Nanobody variants against a CYTH domain-containing protein

The target was a CYTH domain-containing protein from the Parcubacteria group.

Target sequence: MKQEVEVQVIIKNPAEVERKLRKVGKFVETRKQIDKYFVLPQRDFFKKEPPVEYLRIRFEKGKNHLNYSFLHFGKNGWLRVTDEYETIIDKPEIVEEIFKKIGMVPKVTVIKIRRYFNCGNFETTLDQVNKLGNFMEIEAKRSFGSTTKTRKACLDFLRNLDIEYEMRLQMGYPRMLYRKLKKI

Starting nanobody, numbered sequentially rather than by an antibody scheme: QVQLQESGGGLVQPGGSLRLSCAASGFTFSNYAMSWVRQAPEKGLEWVSTIGSILGDTYYKDSVKGRFTVSRDNAKNTLYLQMNSLKPEDAAQYYCARLRSFDPATGEIGETLRGQGTQVTVSS

The two are predicted to dock like this:
């Protein structure tokens, strides 16, 4: 289990944001990720709003993963920290078939192009997410003393970038996409 | 010409209702989070409500929750504020704002554009 503290935002001008990120950090790589989300037949994670659990199979060349996440929200509704249980898998299509054979229920597929930047204490990604738009994630690479202080450090990094952004109390690509598709 | 124009203000009795409109032009309205802010005489600008760009999620200052409803019609490039159960302390010039930045925990906004406003007066 690994704990993750991050801040996520909607961005308007990804080219401008990338230019600013290159001034404070270093471009690492671009990856295409196909995240397929499943729930148990008797425990639909998406019934809670916001969801507090996700199970996904990530199709990503050379780096396929199986990931279970548990989200801890603070009293103001902010995502405080995520507990992640993650392992590399060789054949994600076989894991998917196993899930289907034992009755796991597919819920949503998130397809994105993700660009990674190493910004010192922070890993920052620019995401182009199919059907949702452009986003940035800022993940702390280390603790700044507590989950609260670590989140504040992420927010300070964001503010210092001086970019256009929109923040929400409840984010998450699978949640946003699932709700957008159900509304149509 | 990039522009925001508010309308729908007026005089109303305590407990009454008004619906404000904000017509947007000259930019892609659907791409922006939008806010209502207000200013009473000799007071600073006060954030009232925000509506997001993707799912249209809404946020409200505590003092107006349950009484005010923000909405948007992206096909008409129009932002709305339905104000019910109006109180004397709601009297202000109301402005529509296009946002550069928004933090829903604090209600802090950064504006890129604001209209001229529409007056709401609440008196018995």
């Amino acid at each position: 289990m690994k704990q993750e503290v991050e801040v996520q935002v909607i961005i308007k001008n990804p080219a401008e944001v990338e230019r600013k990120l290159r001034k404070v950090g270093k471009f690492v790589e671009t990856r295409k990720q196909i995240d397929k989300y499943f729930v148990l037949p008797q425990r639909d994670f998406f019934k809670k709003e916001p969801p507090v659990e996700y199970l996904r199979i990530r199709f990503e060349k050379g780096k396929n993963h199986l990931n279970y996440s548990f989200l801890h929200f603070g009293k103001n509704g902010w995502l405080r920290v995520t507990d992640e249980y993650e392992t590399i898998i060789d054949k994600p299509e076989i894991v998917e078939e196993i899930f289907k054979k034992i009755g796991m229920v597919p819920k949503v597929t998130v397809i994105k192009i993700r660009r990674y930047f190493n910004c010192g204490n922070f890993e920052t990604t620019l995401d182009q997410v199919n059907k949702l738009g452009n986003f940035m994630e800022i993940e702390a690479k280390r603790s700044f003393g507590s989950t609260t202080k670590t989140r504040k450090a992420c927010l300070d990094f964001l503010r210092n970038l001086d970019i256009e952004y929109e923040m929400r109390l409840q984010m998450g690509y699978p949640r946003m996409l699932y709700r957008k598709l159900k509304k149509i | 010409q990039v522009q925001l124009q508010e309308s729908g203000g007026g005089l109303v009795q305590p407990g009454g209702s008004l619906r404000l409109s904000c017509a947007a032009s000259g930019f892609t309205f659907s791409n922006y989070a939008m806010s209502w802010v207000r200013q009473a005489p000799e007071k600073g600008l006060e954030w009232v409500s925000t509506i997001g760009s993707i799912l249209g999620d809404t946020y409200y200052k505590d003092s107006v929750k349950g009484r005010f409803t923000v909405s948007r019609d992206n096909a008409k490039n129009t932002l709305y504020l339905q104000m019910n159960s109006l109180k004397p302390e709601d009297a202000a010039q109301y402005y529509c704002a296009r946002l550069r930045s928004f933090d829903p925990a604090t209600g802090e906004i950064g504006e890129t554009l604001r209209g001229q406003g529409t007056q709401v007066t609440v008196s018995s």

All structures and effects on binding came from a model and its scoring of the interface, not from experiment.

Candidate 1. The CDR1 mutation A33Y was computed to be strongly unfavorable relative to the starting design, which remained the incumbent. The binder's alanine had rested against target E166, whereas the tyrosine variant could not be placed on the target with confidence. One plausible reading was that a space suited to a methyl group could not hold an aromatic ring.

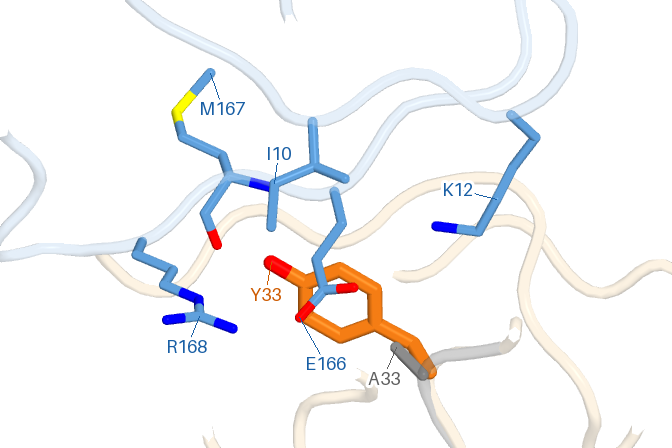
A33Y laid onto the earlier design's pose, with the old side chain gray, the new one orange and target residues, including I10, K12 and E166, blue. These views use one predicted model apiece and draw its polar contacts as dashes; a bond that most other predictions lack is treated as absent in the text.

Candidate 2. F102I, in CDR3, underperformed the incumbent in silico. The binder's F102 had shared a main-chain hydrogen bond with target M167, while the isoleucine lay against target W78 in a shifted pose. Binder D57 also lost its salt bridge to target R168, and binder P104 left target R168 and L169. The branched side chain may have changed how the whole loop was seated.

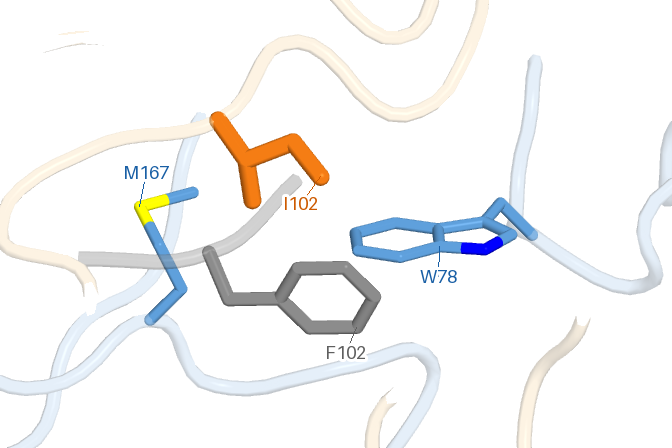
F102I near target W78 and M167, with the old binder laid onto the new pose.

Candidate 3. Together, I54Q in CDR2 and P104H in CDR3 were predicted to impair binding severely. The isoleucine had occupied a hydrophobic patch formed by target I10, L132 and F135, and the proline had nestled against target W78, M167, R168 and L169. No reliable pose emerged for the variant. Both mutations made a nonpolar contact residue more polar, but their effects could not be separated.

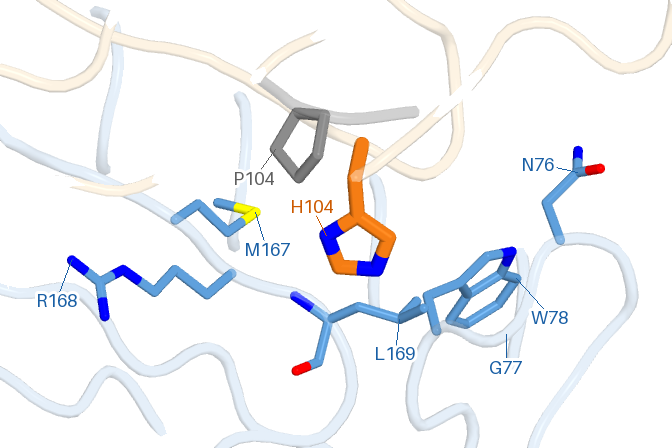
P104H with target W78, M167, R168 and L169.

Candidate 4. P104I alone was far inferior to the incumbent by the score. The proline's contacts with target W78 and M167 to L169 gave way to a complex too uncertain to interpret. Since isoleucine is also nonpolar, hydrophobicity seemed insufficient here, and the compact ring or its restraint on the CDR3 backbone probably mattered.

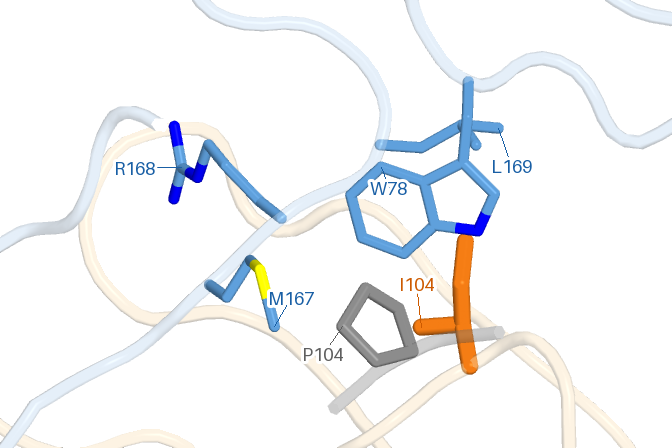
P104I beside target W78 and M167 to L169.

Candidate 5. The CDR3 mutation A105V left predicted binding about the same, and the incumbent was kept. Alanine and valine both leaned on target W78. There appeared to be room for two more methyl groups, but they found no additional partner.

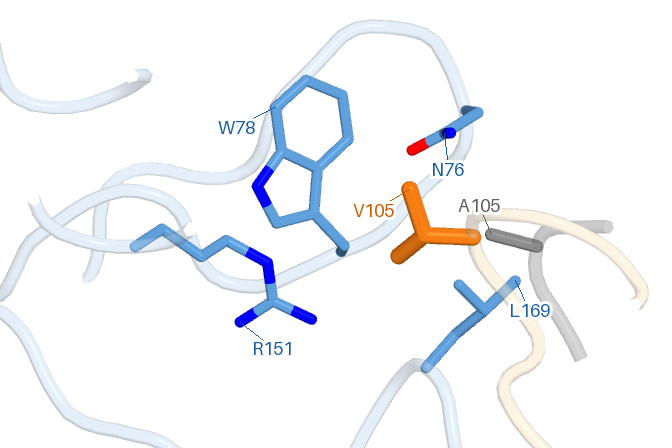
A105V with target N76, W78, R151 and L169.

Candidate 6. With A33H in CDR1, the nanobody was expected to be a much weaker binder. As with tyrosine, replacing the alanine next to target E166 left the model without a dependable arrangement of the two chains. A similar result from two different rings pointed to size as the likely problem.

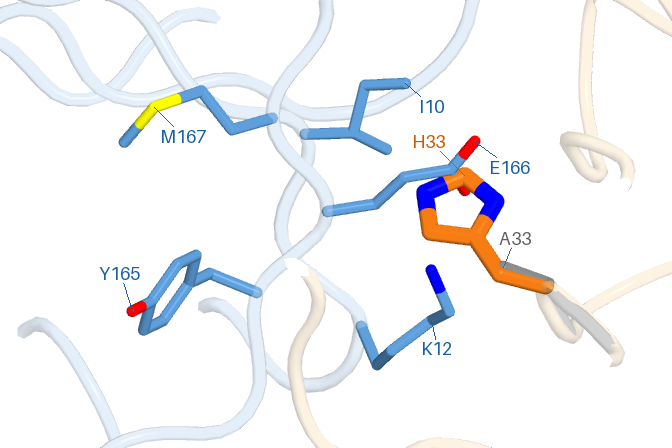
A33H laid onto the earlier design's pose, near target K12, Y165 and E166.

Candidate 7. D103F, in CDR3, was computed to be unfavorable. The aspartate had formed a salt bridge with target R159, and the phenylalanine exchanged it for packing against target L155, R159, Y165 and M167. Touching more residues did not help, perhaps because a bulky aromatic group suited this part of the loop less well than a smaller polar one.

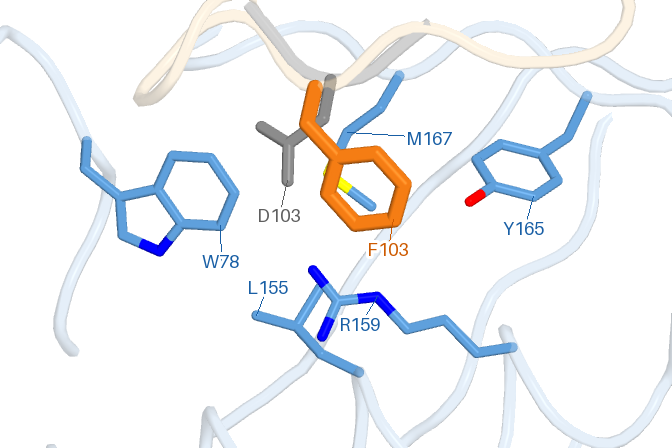
D103F among target L155, R159, Y165 and M167.

Candidate 8. A set of three CDR3 mutations, L99D, A105F and T106S, underperformed in silico. Binder positions 99 and 106 had no consistent contact with the target before or after. The phenylalanine kept the alanine's partner, target W78, and also reached target N76, R151, M167 and L169, while binder R100 stopped packing against target D162. Either the large ring or the new charge at 99 could have disturbed the loop, but no single mutation could be blamed.

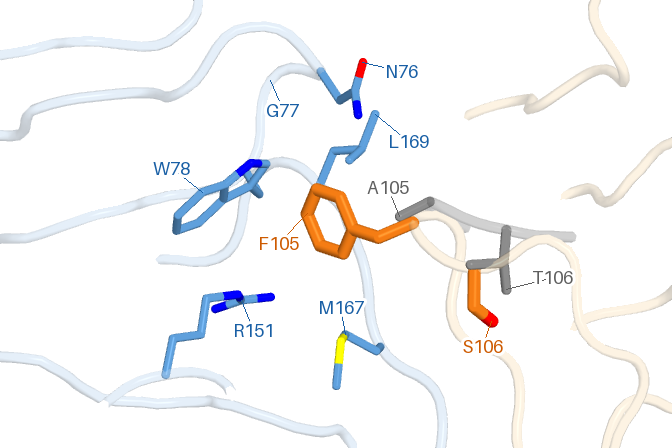
A105F and T106S with target N76, W78, R151, M167 and L169.

Candidate 9. Pairing S53T in CDR2 with R100F in CDR3 gave a design that was inferior by the score. The threonine preserved the serine's hydrogen bonds to target E166 and added packing there, and binder I54 gained a backbone hydrogen bond to target R168. The phenylalanine retained contact with target E164 and the main-chain bond to target Y165, but gave up the arginine's salt bridge and hydrogen bond to target D162, along with its packing against D162 and I163. Those losses were the likelier cause, although neither mutation was tested alone.

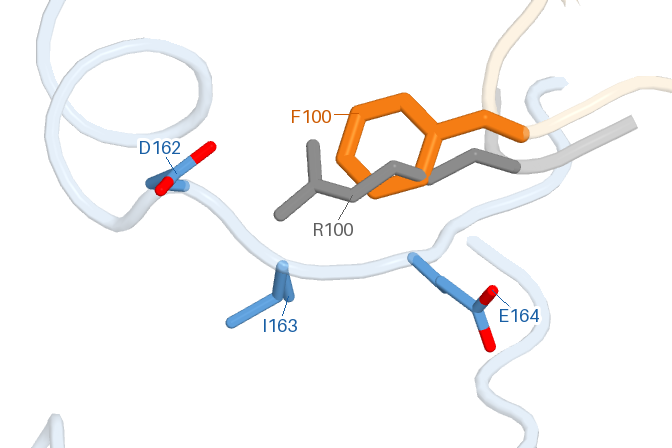
R100F beside target D162, I163 and E164.

Candidate 10. N31K in CDR1, combined with S101T and T112S in CDR3, was predicted to improve binding, and all three passed into the new incumbent. The lysine only grazed target K12, to which the asparagine had made a backbone hydrogen bond. The threonine at 101 lay against target Y165 as the serine had, and position 112 lost a faint contact with target E164. The visible gain was a main-chain hydrogen bond between binder F102 and target Y165. Threonine favors an extended backbone and might have helped CDR3 align with that strand, but its contribution was not isolated.

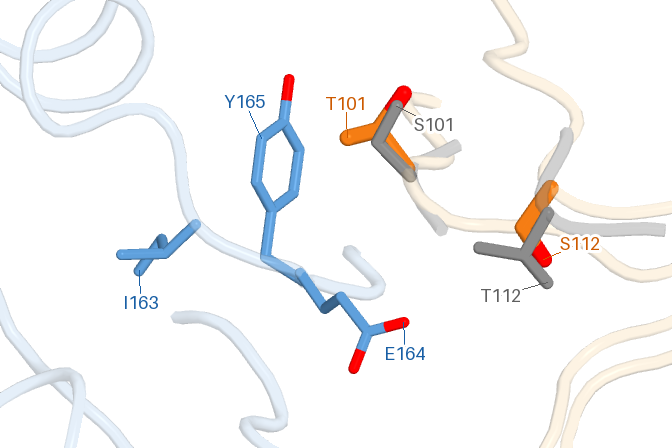
S101T and T112S with target I163, E164 and Y165.

Candidate 11. K31I in CDR1 and D103N in CDR3 were together computed to be roughly neutral and were not carried forward. The isoleucine packed against target K12 and recovered the backbone hydrogen bond to it. In this incumbent, binder D103 rested on target M167, and the asparagine did the same. Elsewhere, binder D57 lost a salt bridge to target R175, so gains and losses may have cancelled.

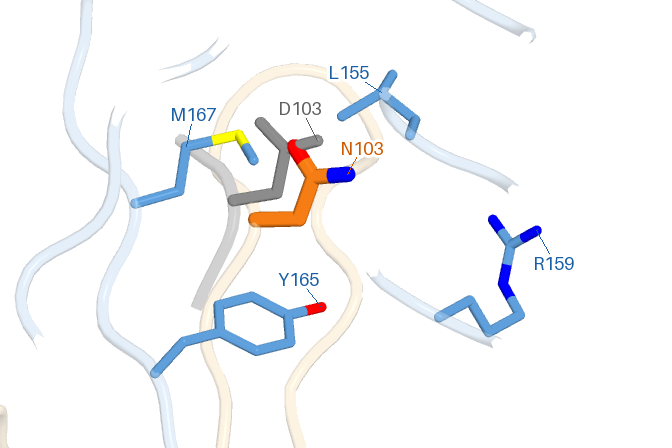
D103N near target L155, R159, Y165 and M167.

Candidate 12. The variant carrying D57Y in CDR2 and A105T in CDR3 outperformed the incumbent in silico and replaced it. The aspartate had formed salt bridges with target R168 and R175, whereas the tyrosine lay against target M171 and R179 and hydrogen-bonded to the latter. The threonine stayed on target W78 without the alanine's backbone hydrogen bond to target N76. Binder L55 and P104 lost contact with target R179 and R168, respectively. An aromatic face pairs well with methionine and arginine, which may have outweighed these losses, though the gain belonged to the two mutations jointly.

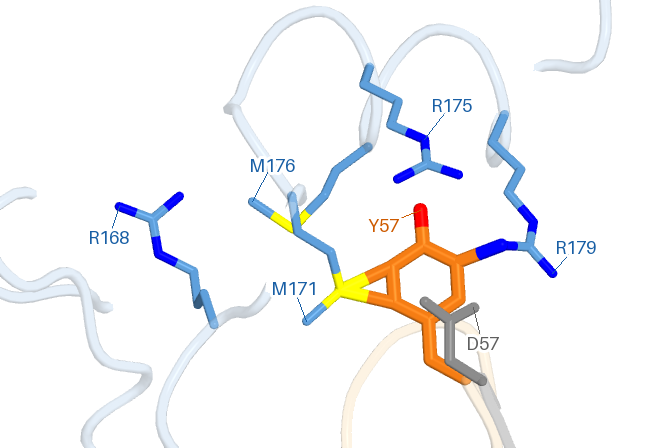
D57Y with target R168, M171, R175 and R179.

Candidate 13. Adjacent CDR3 mutations L99Y and R100K were expected to give a far weaker binder. The leucine had only brushed target K12, and the tyrosine found no stable partner. The lysine kept the salt bridge to target D162 and the contacts with target E164 and Y165, but lacked the arginine's hydrogen bond to the D162 backbone. Hydrogen bonds from binder Y57 to target R179 and from binder F102 to target Y165 also disappeared, although binder K31 gained one to target K12. Positive charge alone may not have replaced the arginine, or the tyrosine may have distorted the loop.

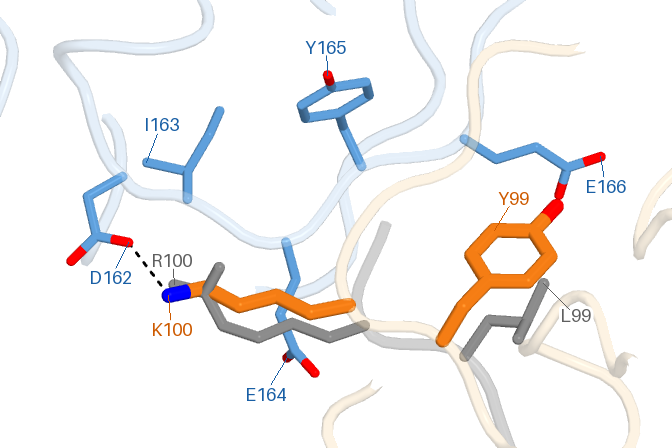
R100K and L99Y alongside target D162 to E166.

Candidate 14. A33R, in CDR1, was computed to be highly unfavorable. The arginine still packed against target E166, as the alanine had, but formed no salt bridge despite the opposite charges. The contacts did not explain the drop, which nevertheless agreed with the tyrosine and histidine results in suggesting a need for a small residue.

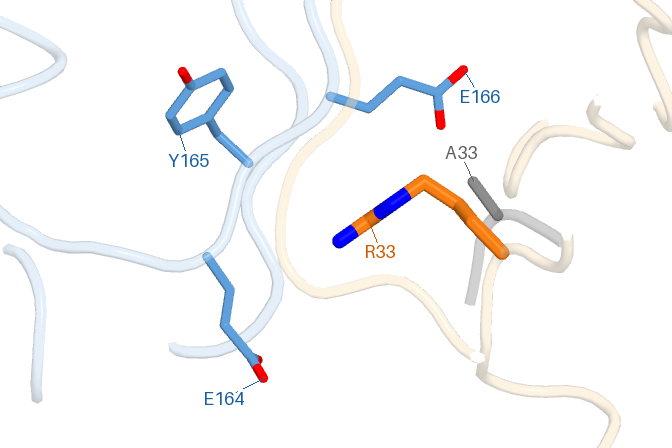
A33R next to target E164, Y165 and E166.

Candidate 15. The CDR3 mutation P104N underperformed by a wide margin in silico. Where the proline had sat against target M167 and L169, the asparagine made only glancing contact with target N76 and L169. Because a polar replacement and the earlier nonpolar one both fared badly, proline's shape and rigidity seemed the best explanation.

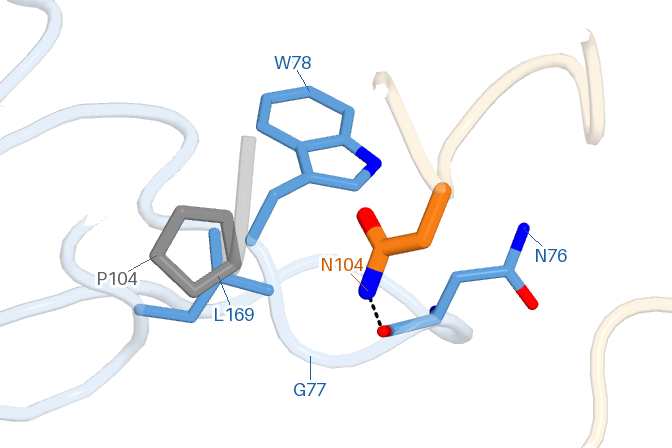
P104N near target N76, W78 and L169, with the old binder laid onto the new pose.

Candidate 16. D103E, in CDR3, was about level with the incumbent by the score and was not adopted. The longer side chain kept the contact with target M167, reached target R159 for a salt bridge, and both packed against and hydrogen-bonded to target Y165. Other contacts moved as well: binder Y57 traded target R179 for a hydrogen bond to target Q170, binder L55 switched from target K180 to R179, and binder T105 reached target M167. The rearrangement may have offset the local gains.

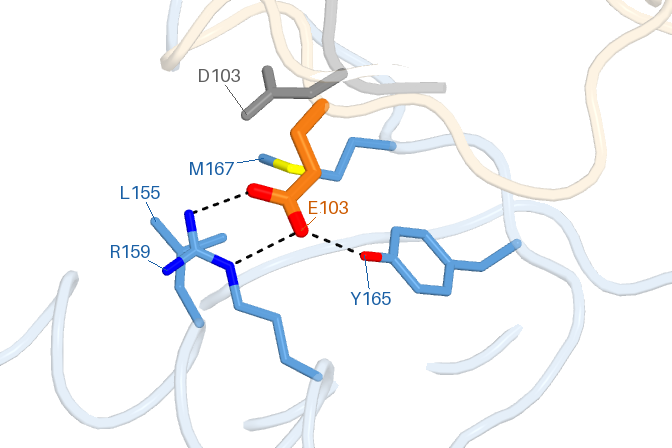
D103E with target L155, R159, Y165 and M167.

Candidate 17. Y57D in CDR2 together with D103W in CDR3 was predicted to impair binding greatly. The restored aspartate scarcely reached target M171 and lacked the tyrosine's packing and hydrogen bond with target R179, which binder L55 now touched. The tryptophan extended from target M167 to L155, R159 and Y165, as phenylalanine had in candidate 7. Earlier results made both mutations plausible contributors, in unknown proportions.

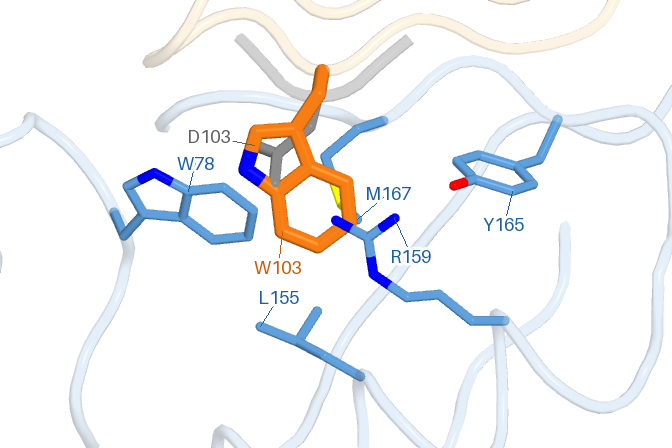
D103W among target W78, L155, R159, Y165 and M167.

Candidate 18. G52M, in CDR2, was superior by the score and became the incumbent. The glycine had made only marginal contact with target E166. The methionine packed against target E166 and M171, and binder I54 also gained contact with M171. Its flexible, nonpolar side chain probably filled space that glycine had left empty.

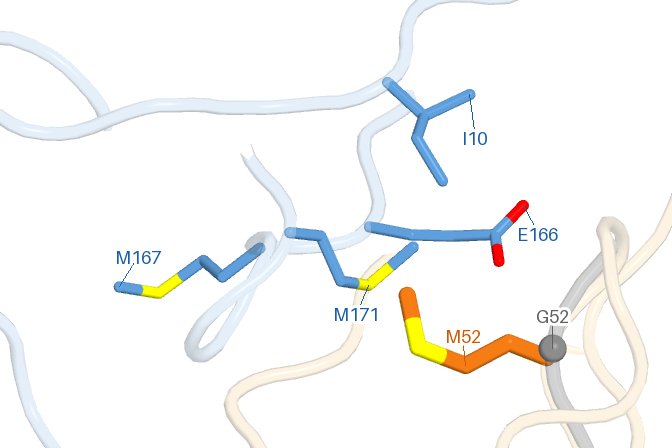
G52M with target I10, E166, M167 and M171.

The best design overall was candidate 18, which carried N31K, G52M, D57Y, S101T, A105T and T112S. It was expected to be a much stronger binder than the starting nanobody, and its interface was modelled with confidence.

Final sequence: QVQLQESGGGLVQPGGSLRLSCAASGFTFSKYAMSWVRQAPEKGLEWVSTIMSILGYTYYKDSVKGRFTVSRDNAKNTLYLQMNSLKPEDAAQYYCARLRTFDPTTGEIGESLRGQGTQVTVSS

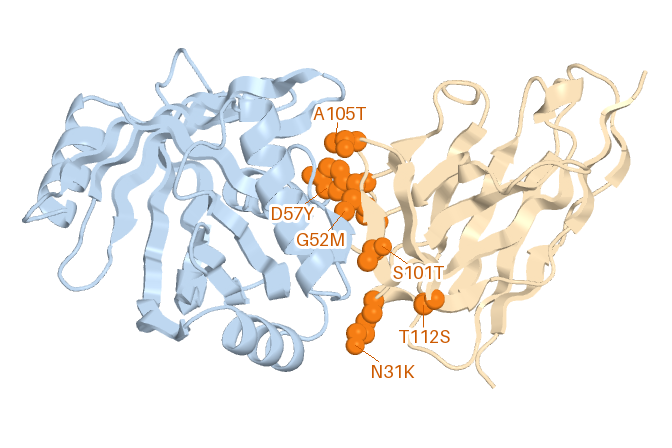
The whole final complex, with the target pale blue, the binder pale orange and the side chains that differ from the start as orange spheres.

Taken together, the predictions favored a CDR3 that ran along the target strand from Y165 to M167, held by main-chain hydrogen bonds from binder R100 and F102, with threonine between them. Arginine at binder position 100 engaged both the side chain and the backbone of target D162, which neither replacement managed. Phenylalanine was preferred to isoleucine at 102, and proline at 104 fitted against target M167 and L169. Acidic or similarly sized polar residues were tolerated at binder position 103, and small ones at 105, beside target W78.

In CDR1 and CDR2, the predictions favored alanine at 33 and a hydrogen-bonding serine at 53, both facing target E166, with nonpolar and aromatic packing nearby. Binder M52, I54 and Y57 converged on target M171, while binder L55 met target M176 and K180. The clearest things to avoid were a large side chain at binder position 33 and loss of the proline at 104, followed by an aromatic residue at 103 and, on the evidence of paired mutations only, replacement of R100.